# An antibody Fv against a CopC domain

The binder covered a patch of β-strand and adjoining loops on a CopC domain-containing protein from the Terrabacteria group. Leucine, valine and threonine side chains lay along this surface, with acidic residues and an arginine nearby. All structures and binding outcomes described here were computed, not measured.

Target sequence: MWLGLTPPAGAHAFLSGSDPAPEAVLDDLPGAVRLSFSEPVEVNASLFKVYPLAADDDLLRLKAAAGQLVSRVLRQRGDEDQRADAGVAADRGASSEIQILLKEGLAPGPYVVMWRVLSVDTHVTEGFFVFIVQPAGEE

Starting Fv: VH: EVQLQQSGAELVKPGASVKLSCTASGFTIKDHFIHWVKQRPEQGLEWIGRIHLELDHIKYDPKFQGKATITADTSSNSAYLQLSSLTSEDTAVYYCSRDGDSGSLKYWGQGTLVTVSA VL: DIQMTQSPSSLSASLGGKVTITCKASQDIRRSLAWYQHKPGKGPRLLIHYASSLEPGIPSRFSGSGSGRDYSFSISNLEPEDIATYYCLQQRGVSTFGGGTKLEIK

Modelled complex:
Amino acid sequence: MWLGLTPPAGAHAFLSGSDPAPEAVLDDLPGAVRLSFSEPVEVNASLFKVYPLAADDDLLRLKAAAGQLVSRVLRQRGDEDQRADAGVAADRGASSEIQILLKEGLAPGPYVVMWRVLSVDTHVTEGFFVFIVQPAGEE
Amino acid sequence: EVQLQQSGAELVKPGASVKLSCTASGFTIKDHFIHWVKQRPEQGLEWIGRIHLELDHIKYDPKFQGKATITADTSSNSAYLQLSSLTSEDTAVYYCSRDGDSGSLKYWGQGTLVTVSA
Amino acid sequence: DIQMTQSPSSLSASLGGKVTITCKASQDIRRSLAWYQHKPGKGPRLLIHYASSLEPGIPSRFSGSGSGRDYSFSISNLEPEDIATYYCLQQRGVSTFGGGTKLEIK
Repeated sequence: MWLGLTPPAGAHAFLSGSDPAPEAVLDDLPGAVRLSFSEPVEVNASLFKVYPLAADDDLLRLKAAAGQLVSRVLRQRGDEDQRADAGVAADRGASSEIQILLKEGLAPGPYVVMWRVLSVDTHVTEGFFVFIVQPAGEE
Repeated sequence: EVQLQQSGAELVKPGASVKLSCTASGFTIKDHFIHWVKQRPEQGLEWIGRIHLELDHIKYDPKFQGKATITADTSSNSAYLQLSSLTSEDTAVYYCSRDGDSGSLKYWGQGTLVTVSA
Repeated sequence: DIQMTQSPSSLSASLGGKVTITCKASQDIRRSLAWYQHKPGKGPRLLIHYASSLEPGIPSRFSGSGSGRDYSFSISNLEPEDIATYYCLQQRGVSTFGGGTKLEIK
């Protein structure tokens, strides 16, 4: 049991909120993804990305595909053309609130939001979630 | 075995610059934080700043902005501290240190004495 | 920036005794605090991380506690090799050492 060992020191930055929420199903693409972390993160030493995913009706397969994609691309440099995001809004030192801008003209479908963040006490954490944008005009 | 080997003592004139080195063995410098710490004679310890190449991260105590420049080089597996516009206030022992798993300054170099004298 | 106030600046204590050193932060540092021993001619030695977690190989007579802004460090059963200067270091954002505590054994 992990509780039988003292956890590593320092506060880890965990996702404490987001818009869209993890696994949200939306009617329209948002202009931005907003993330809230349990601790301030060093924005310039952190990575934030949004990628499109191939459509899949099975949420578990979708999340598995997202995890595999994250492992390949999260630390990749020079991937701007493959991403659905246009980067983090304003550059700043440390913040617990992050805004990831999305590109215009994105297609409906599933997307993965991914990050690697450095907390202000220098601990690294990673995570991702998916959200789905439904095609326009559906009942 | 993790070790940090620092460059030798420096005797320098006021107004000059000096560049101190800290060479890592037993680990790859790109994957860890390297910190620099100043210790003046009869004074306490002062944290100067840190660098992490993989995270593309450098941070300084504001008191050392413009005085200290921290760099690192994967090919030499070394970190560097450059001190500019030296004054007698810069006479000190300078330590490099690497983080441990906890993020605390666990591994330390032997220190480099910088003496600024006319 | 976070200020660290370490007290006392010097201590004198008997062999076999116990001493306690405190550090107070100007704001909550969420236990992101370590304790170091420093002897002349050597690099500092990490004793305790995350306020209370003892480093491997450090004797259990060293201990730390605290949260928020208030932290304490103690040495029990004092031995001659404990003559040193002790520092706290907070590592939240810009890191800051306390002013240090010189320990003498009388």

The prefixes H: and L: mark the binder's heavy and light chains, and target residues have no prefix. Numbering is sequential along each chain, not by an antibody scheme.

At the start, heavy-chain CDRs H1 and H2 lay over L118, T122 and V124 and formed salt bridges with E42, R75 and R116. The light chain met G10, E39 and V120.

## 1. H:H57R

H:H57, in CDR-H2, rested against E42, A45 and L118. With arginine there, the variant scored far below the starting design, which remained the running best. No reliable binding pose emerged. Arginine could in principle pair with E42, but it may have been too long for the space the compact ring occupied.

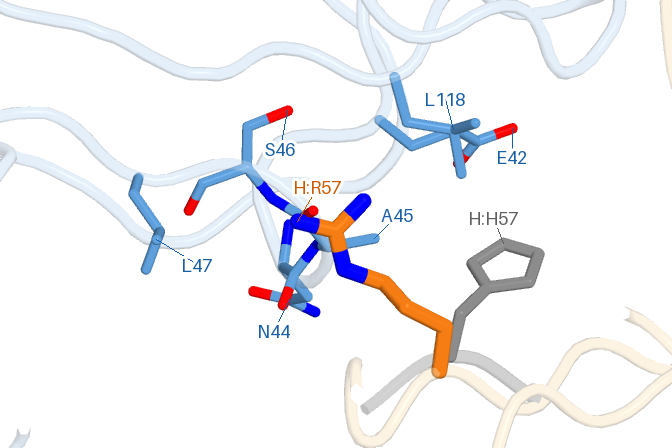
H:H57R overlaid on the earlier pose near E42, A45 and L118, with the old side chain gray, the new one orange and target residues blue. Only one of the repeated predictions is pictured each time, with dashes for its possible hydrogen bonds; the text follows the consensus of the predictions, so the two can differ.

## 2. H:K30I + H:D56G + H:D101S + L:Q91I

H:K30 in CDR-H1 had no steady contact with the target. H:D56 in CDR-H2 grazed N44, H:D101 in CDR-H3 grazed H123, and L:Q91 in CDR-L3 just reached V120 and D121. Together the mutations were predicted to improve binding, and all four were carried forward.

The contacts changed little, except that L:I91 now also brushed T122. Isoleucine may have suited the methyl groups there, and shedding two aspartates may have eased repulsion from an acidic surface. No single mutation could be given the credit.

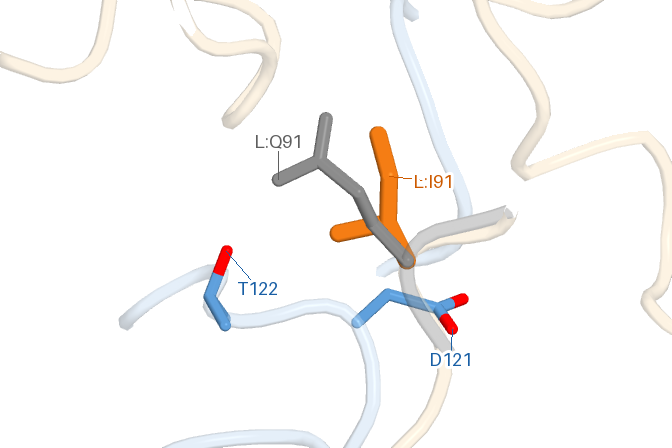
L:Q91I beside D121 and T122.

## 3. L:G93P

L:G93 in CDR-L3 shared a backbone-to-backbone hydrogen bond with V120. The modelled interface deteriorated with proline, so glycine stayed.

Proline leaned against V120, and L:R30 gained a hydrogen bond to the S38 backbone, but the bond to V120 was gone. Proline has no amide hydrogen and restricts backbone geometry, and the new contacts probably could not repay that loss.

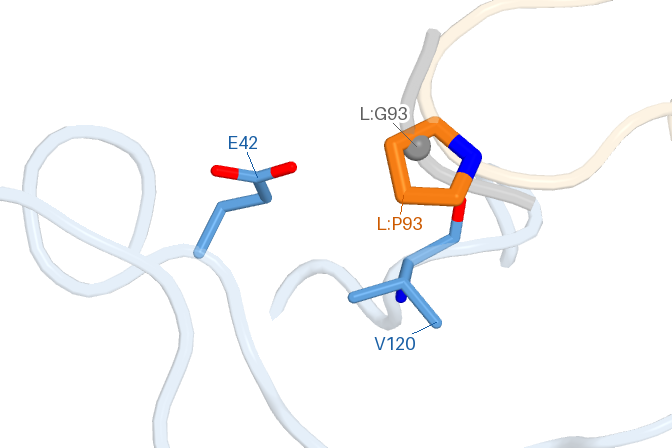
L:G93P with E42 and V120.

## 4. H:L55T

The CDR-H2 leucine H:L55 nestled among R116, L118 and V124. Threonine was computed to be strongly unfavorable and was not kept. The Fv could no longer be placed with confidence. A shorter, more polar side chain probably covered this largely hydrophobic patch poorly.

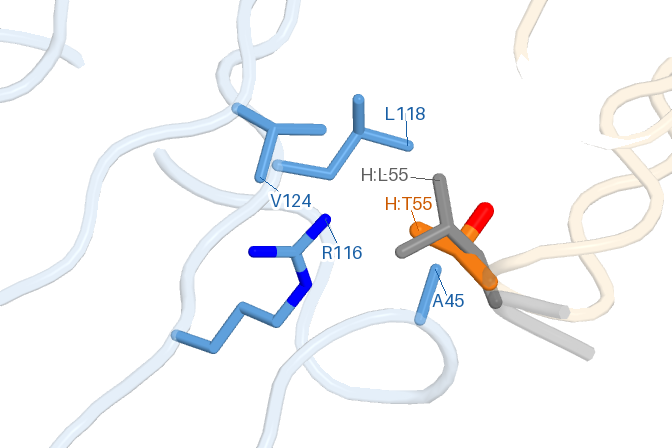
H:L55T among A45, R116, L118 and V124.

## 5. L:R92Y

In the running best, L:R92 of CDR-L3 formed salt bridges with E39 and D121 and also lay against D121. The tyrosine variant was predicted to bind more tightly and became the running best.

L:Y92 settled onto V120, and L:R30 gained a hydrogen bond to the S38 backbone. Both salt bridges from position L:92 disappeared, as did a hydrogen bond from L:S32 to D121. Exposed ion pairs often contribute little in water, so covering a valine with an aromatic ring may have been worth more.

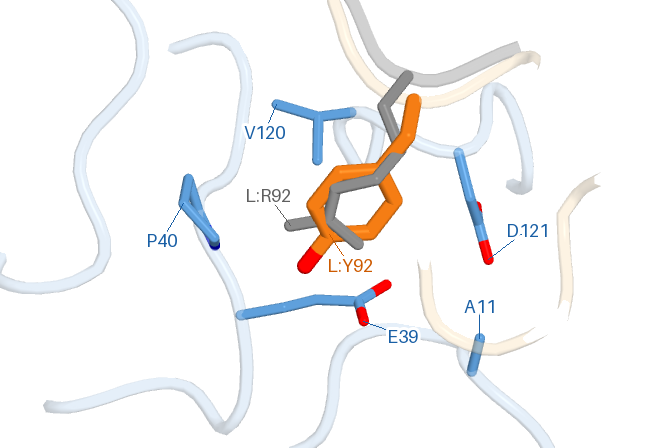
L:R92Y near E39, P40, V120 and D121.

## 6. H:F33Y + H:K59R + L:R30L + L:G93L

H:F33 in CDR-H1 sat on L118 and T122, and H:K59 in CDR-H2 paired with E42. L:R30 in CDR-L1 engaged E39 and the S38 backbone, while L:G93 bonded to the V120 backbone. This combination scored far below the running best and was dropped.

There was no dependable pose to inspect. Even the conservative heavy-chain changes added bulk, and leucine at L:93 could have strained the loop, but the effects could not be separated.

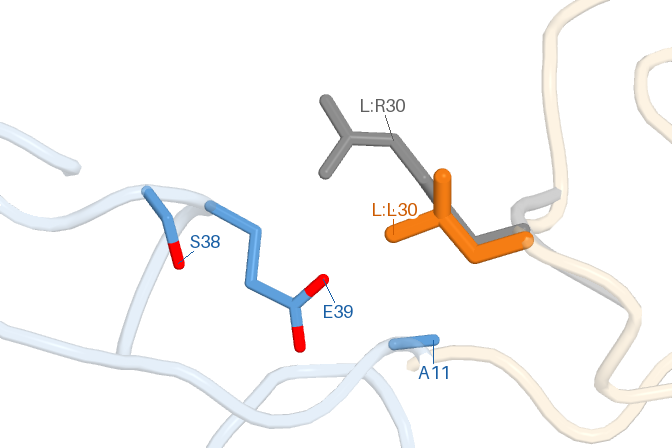
L:R30L overlaid on the earlier pose beside A11, S38 and E39.

## 7. H:L55E

At this stage H:L55 touched L118 and V124. Glutamate was predicted to impair binding severely, and leucine was retained. The binding geometry became uncertain. Although R116 offered a possible partner, placing a carboxylate against two aliphatic side chains was probably costly. Like threonine, it suggested a need for nonpolar bulk here.

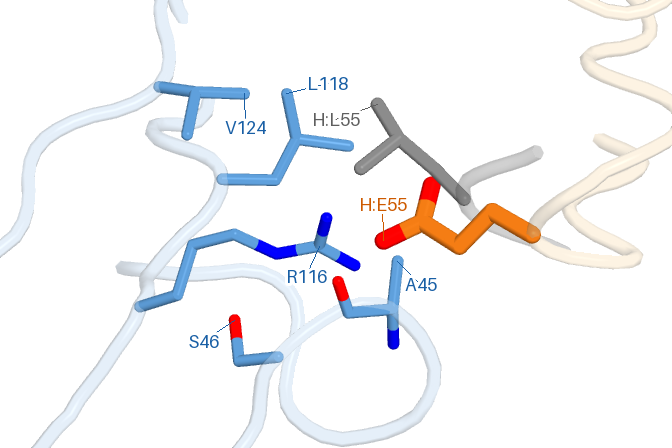
H:L55E superimposed on the earlier pose with R116, L118 and V124.

## 8. H:D99Q

H:D99 in CDR-H3 made no consistent contact with the target. With glutamine, the variant scored about level with the running best and was not adopted. H:Q99 did form a hydrogen bond to T122, but that bond may only have replaced ones to water.

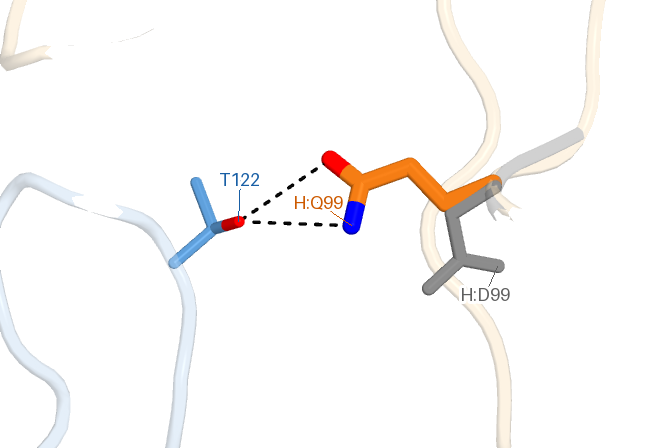
H:D99Q next to T122.

## 9. H:R50K + H:H57Y + H:S102T + L:Y92T

H:R50 in CDR-H2 lay against T122, and H:H57 against E42, A45 and L118. H:S102 in CDR-H3 skimmed H123, and L:Y92 covered V120. The modelled interface deteriorated sharply, leaving the running best unchanged.

The pose was too uncertain to assign new contacts. Tyrosine may have crowded position H:57, as suspected for arginine, while threonine at L:92 offered less surface to V120. Neither explanation was tested in isolation.

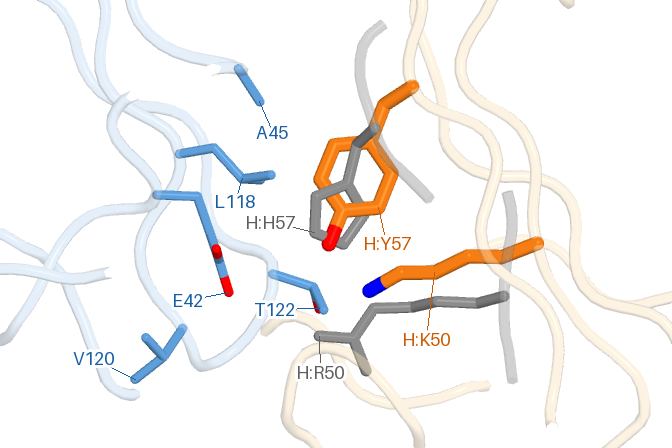
H:H57Y and H:R50K with E42, A45, L118 and T122.

## 10. H:E54L + H:L55V + H:S101N + L:Y50R

H:E54 in CDR-H2 formed a salt bridge with R116, next to H:L55 on L118 and V124. H:S101 made only glancing contact with H123, as did L:Y50 of CDR-L2 with G10 and A11. The variant was predicted to bind far more weakly and was set aside.

No well-defined complex resulted. Leucine at H:54 could not preserve the salt bridge, and valine at H:55, though nonpolar, had less reach. Either might have mattered, as might the other two mutations.

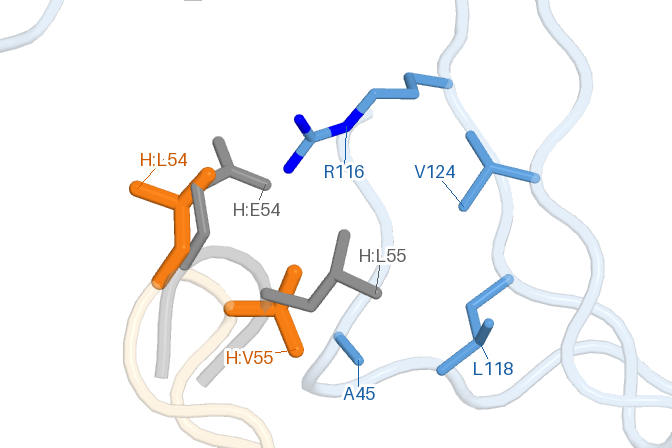
H:L55V and H:E54L overlaid on the earlier pose near R116, L118 and V124.

## 11. L:R30H

L:R30 held a salt bridge to E39 and a hydrogen bond to the S38 backbone. Histidine left predicted binding essentially unchanged, and arginine stayed. L:H30 made neither interaction and only brushed E39, suggesting that these polar contacts contributed little overall.

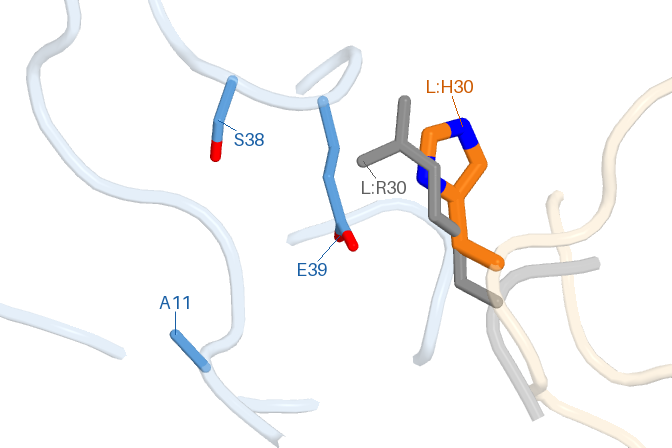
L:R30H beside A11, S38 and E39.

## 12. H:T28P

H:T28 in CDR-H1 had no lasting contact with the target. Proline was computed to be roughly neutral and was not carried forward. It also stayed clear of the target, and the loop apparently tolerated its rigidity.

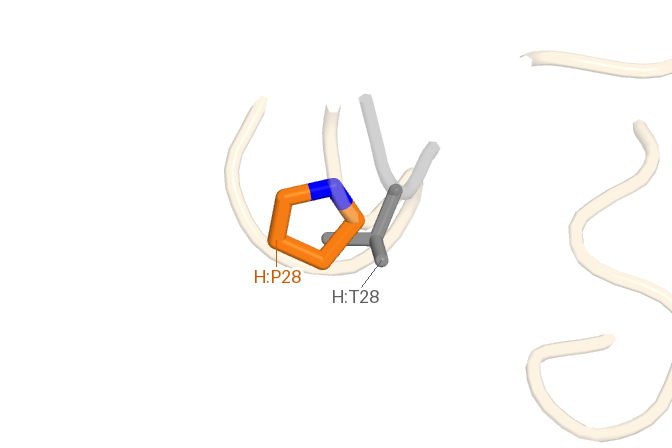
H:T28P, with no target residue close enough to be drawn.

## 13. H:K59D + H:S101G + L:S32R + L:Y92R

H:K59 paired with E42 and L:Y92 rested on V120. H:S101 lightly touched H123, and L:S32 of CDR-L1 just reached D121. The set was computed to be highly unfavorable, so the running best stood.

The Fv had no trustworthy placement. Aspartate at H:59 would probably have repelled E42, and arginine at L:32 added considerable bulk. Restoring L:R92 undid an earlier gain but seemed unlikely to explain the whole loss, since previous designs had docked with it.

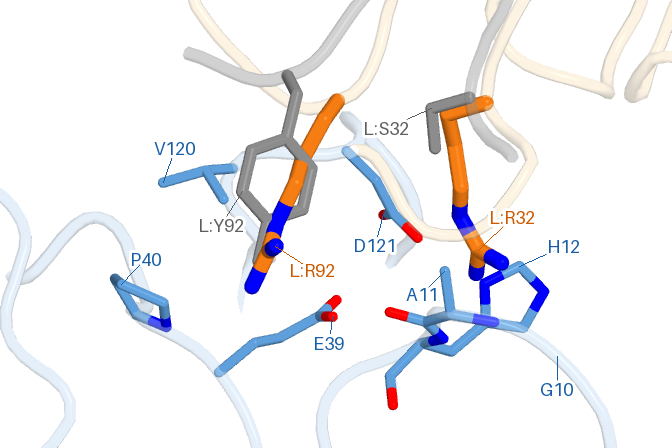
L:Y92R and L:S32R superimposed on the earlier pose near E39, V120 and D121.

## 14. L:R30W + L:Y50N + L:I91Y + L:G93F

L:R30 engaged S38 and E39, and L:Y50 grazed G10 and A11. L:I91 by now pressed against T122, while L:G93 kept its backbone bond to V120. The variant scored far below the running best and was discarded.

Its contacts could not be read reliably. Three new aromatic side chains may have overcrowded the light-chain side of the interface. All three variants that replaced L:G93 fared worse, though only proline was tested alone.

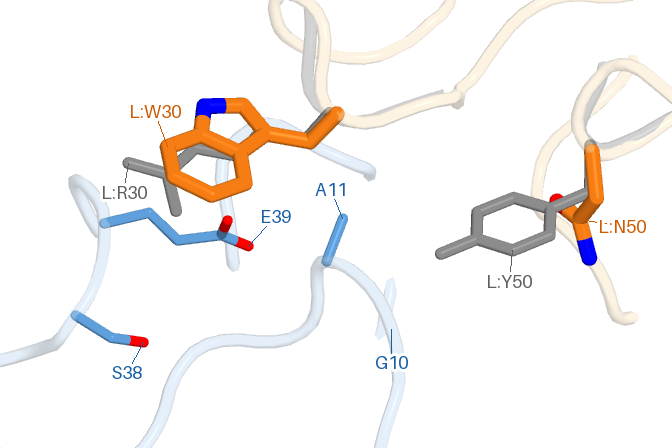
L:R30W and L:Y50N overlaid on the earlier pose with G10, A11, S38 and E39.

## The final design and what the target favored

The best design was variant 5, carrying H:K30I + H:D56G + H:D101S + L:Q91I + L:R92Y. It was predicted to bind far more tightly than the starting Fv, and its interface was modelled with confidence.

Final Fv: VH: EVQLQQSGAELVKPGASVKLSCTASGFTIIDHFIHWVKQRPEQGLEWIGRIHLELGHIKYDPKFQGKATITADTSSNSAYLQLSSLTSEDTAVYYCSRDGSSGSLKYWGQGTLVTVSA VL: DIQMTQSPSSLSASLGGKVTITCKASQDIRRSLAWYQHKPGKGPRLLIHYASSLEPGIPSRFSGSGSGRDYSFSISNLEPEDIATYYCLQIYGVSTFGGGTKLEIK

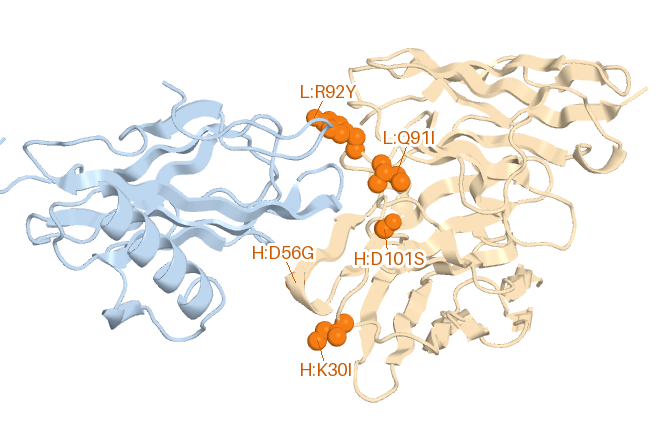
The whole final complex, with the target pale blue, the binder pale orange and side chains that differ from the start as orange spheres.

The predictions favored close, largely nonpolar coverage of L118, V120, T122 and V124. On the heavy chain, the clearest preferences were leucine at H:55 and the compact histidine at H:57, with H:F33 and H:R50 completing the packing. On the light chain, they favored tyrosine at L:92 over V120 and glycine at L:93 for its backbone hydrogen bond. Isoleucine at L:91 covered T122, although it arrived as part of a group.

Salt bridges from H:E54 to R116 and from H:K59 to E42 flanked this core, but neither was tested alone. Other polar contacts counted for little, since gaining one at H:99 or losing those at L:30 left predicted binding about the same. The predictions argued against polar or charged residues at H:55, arginine at H:57, proline at L:93, and changing several established contact residues at once.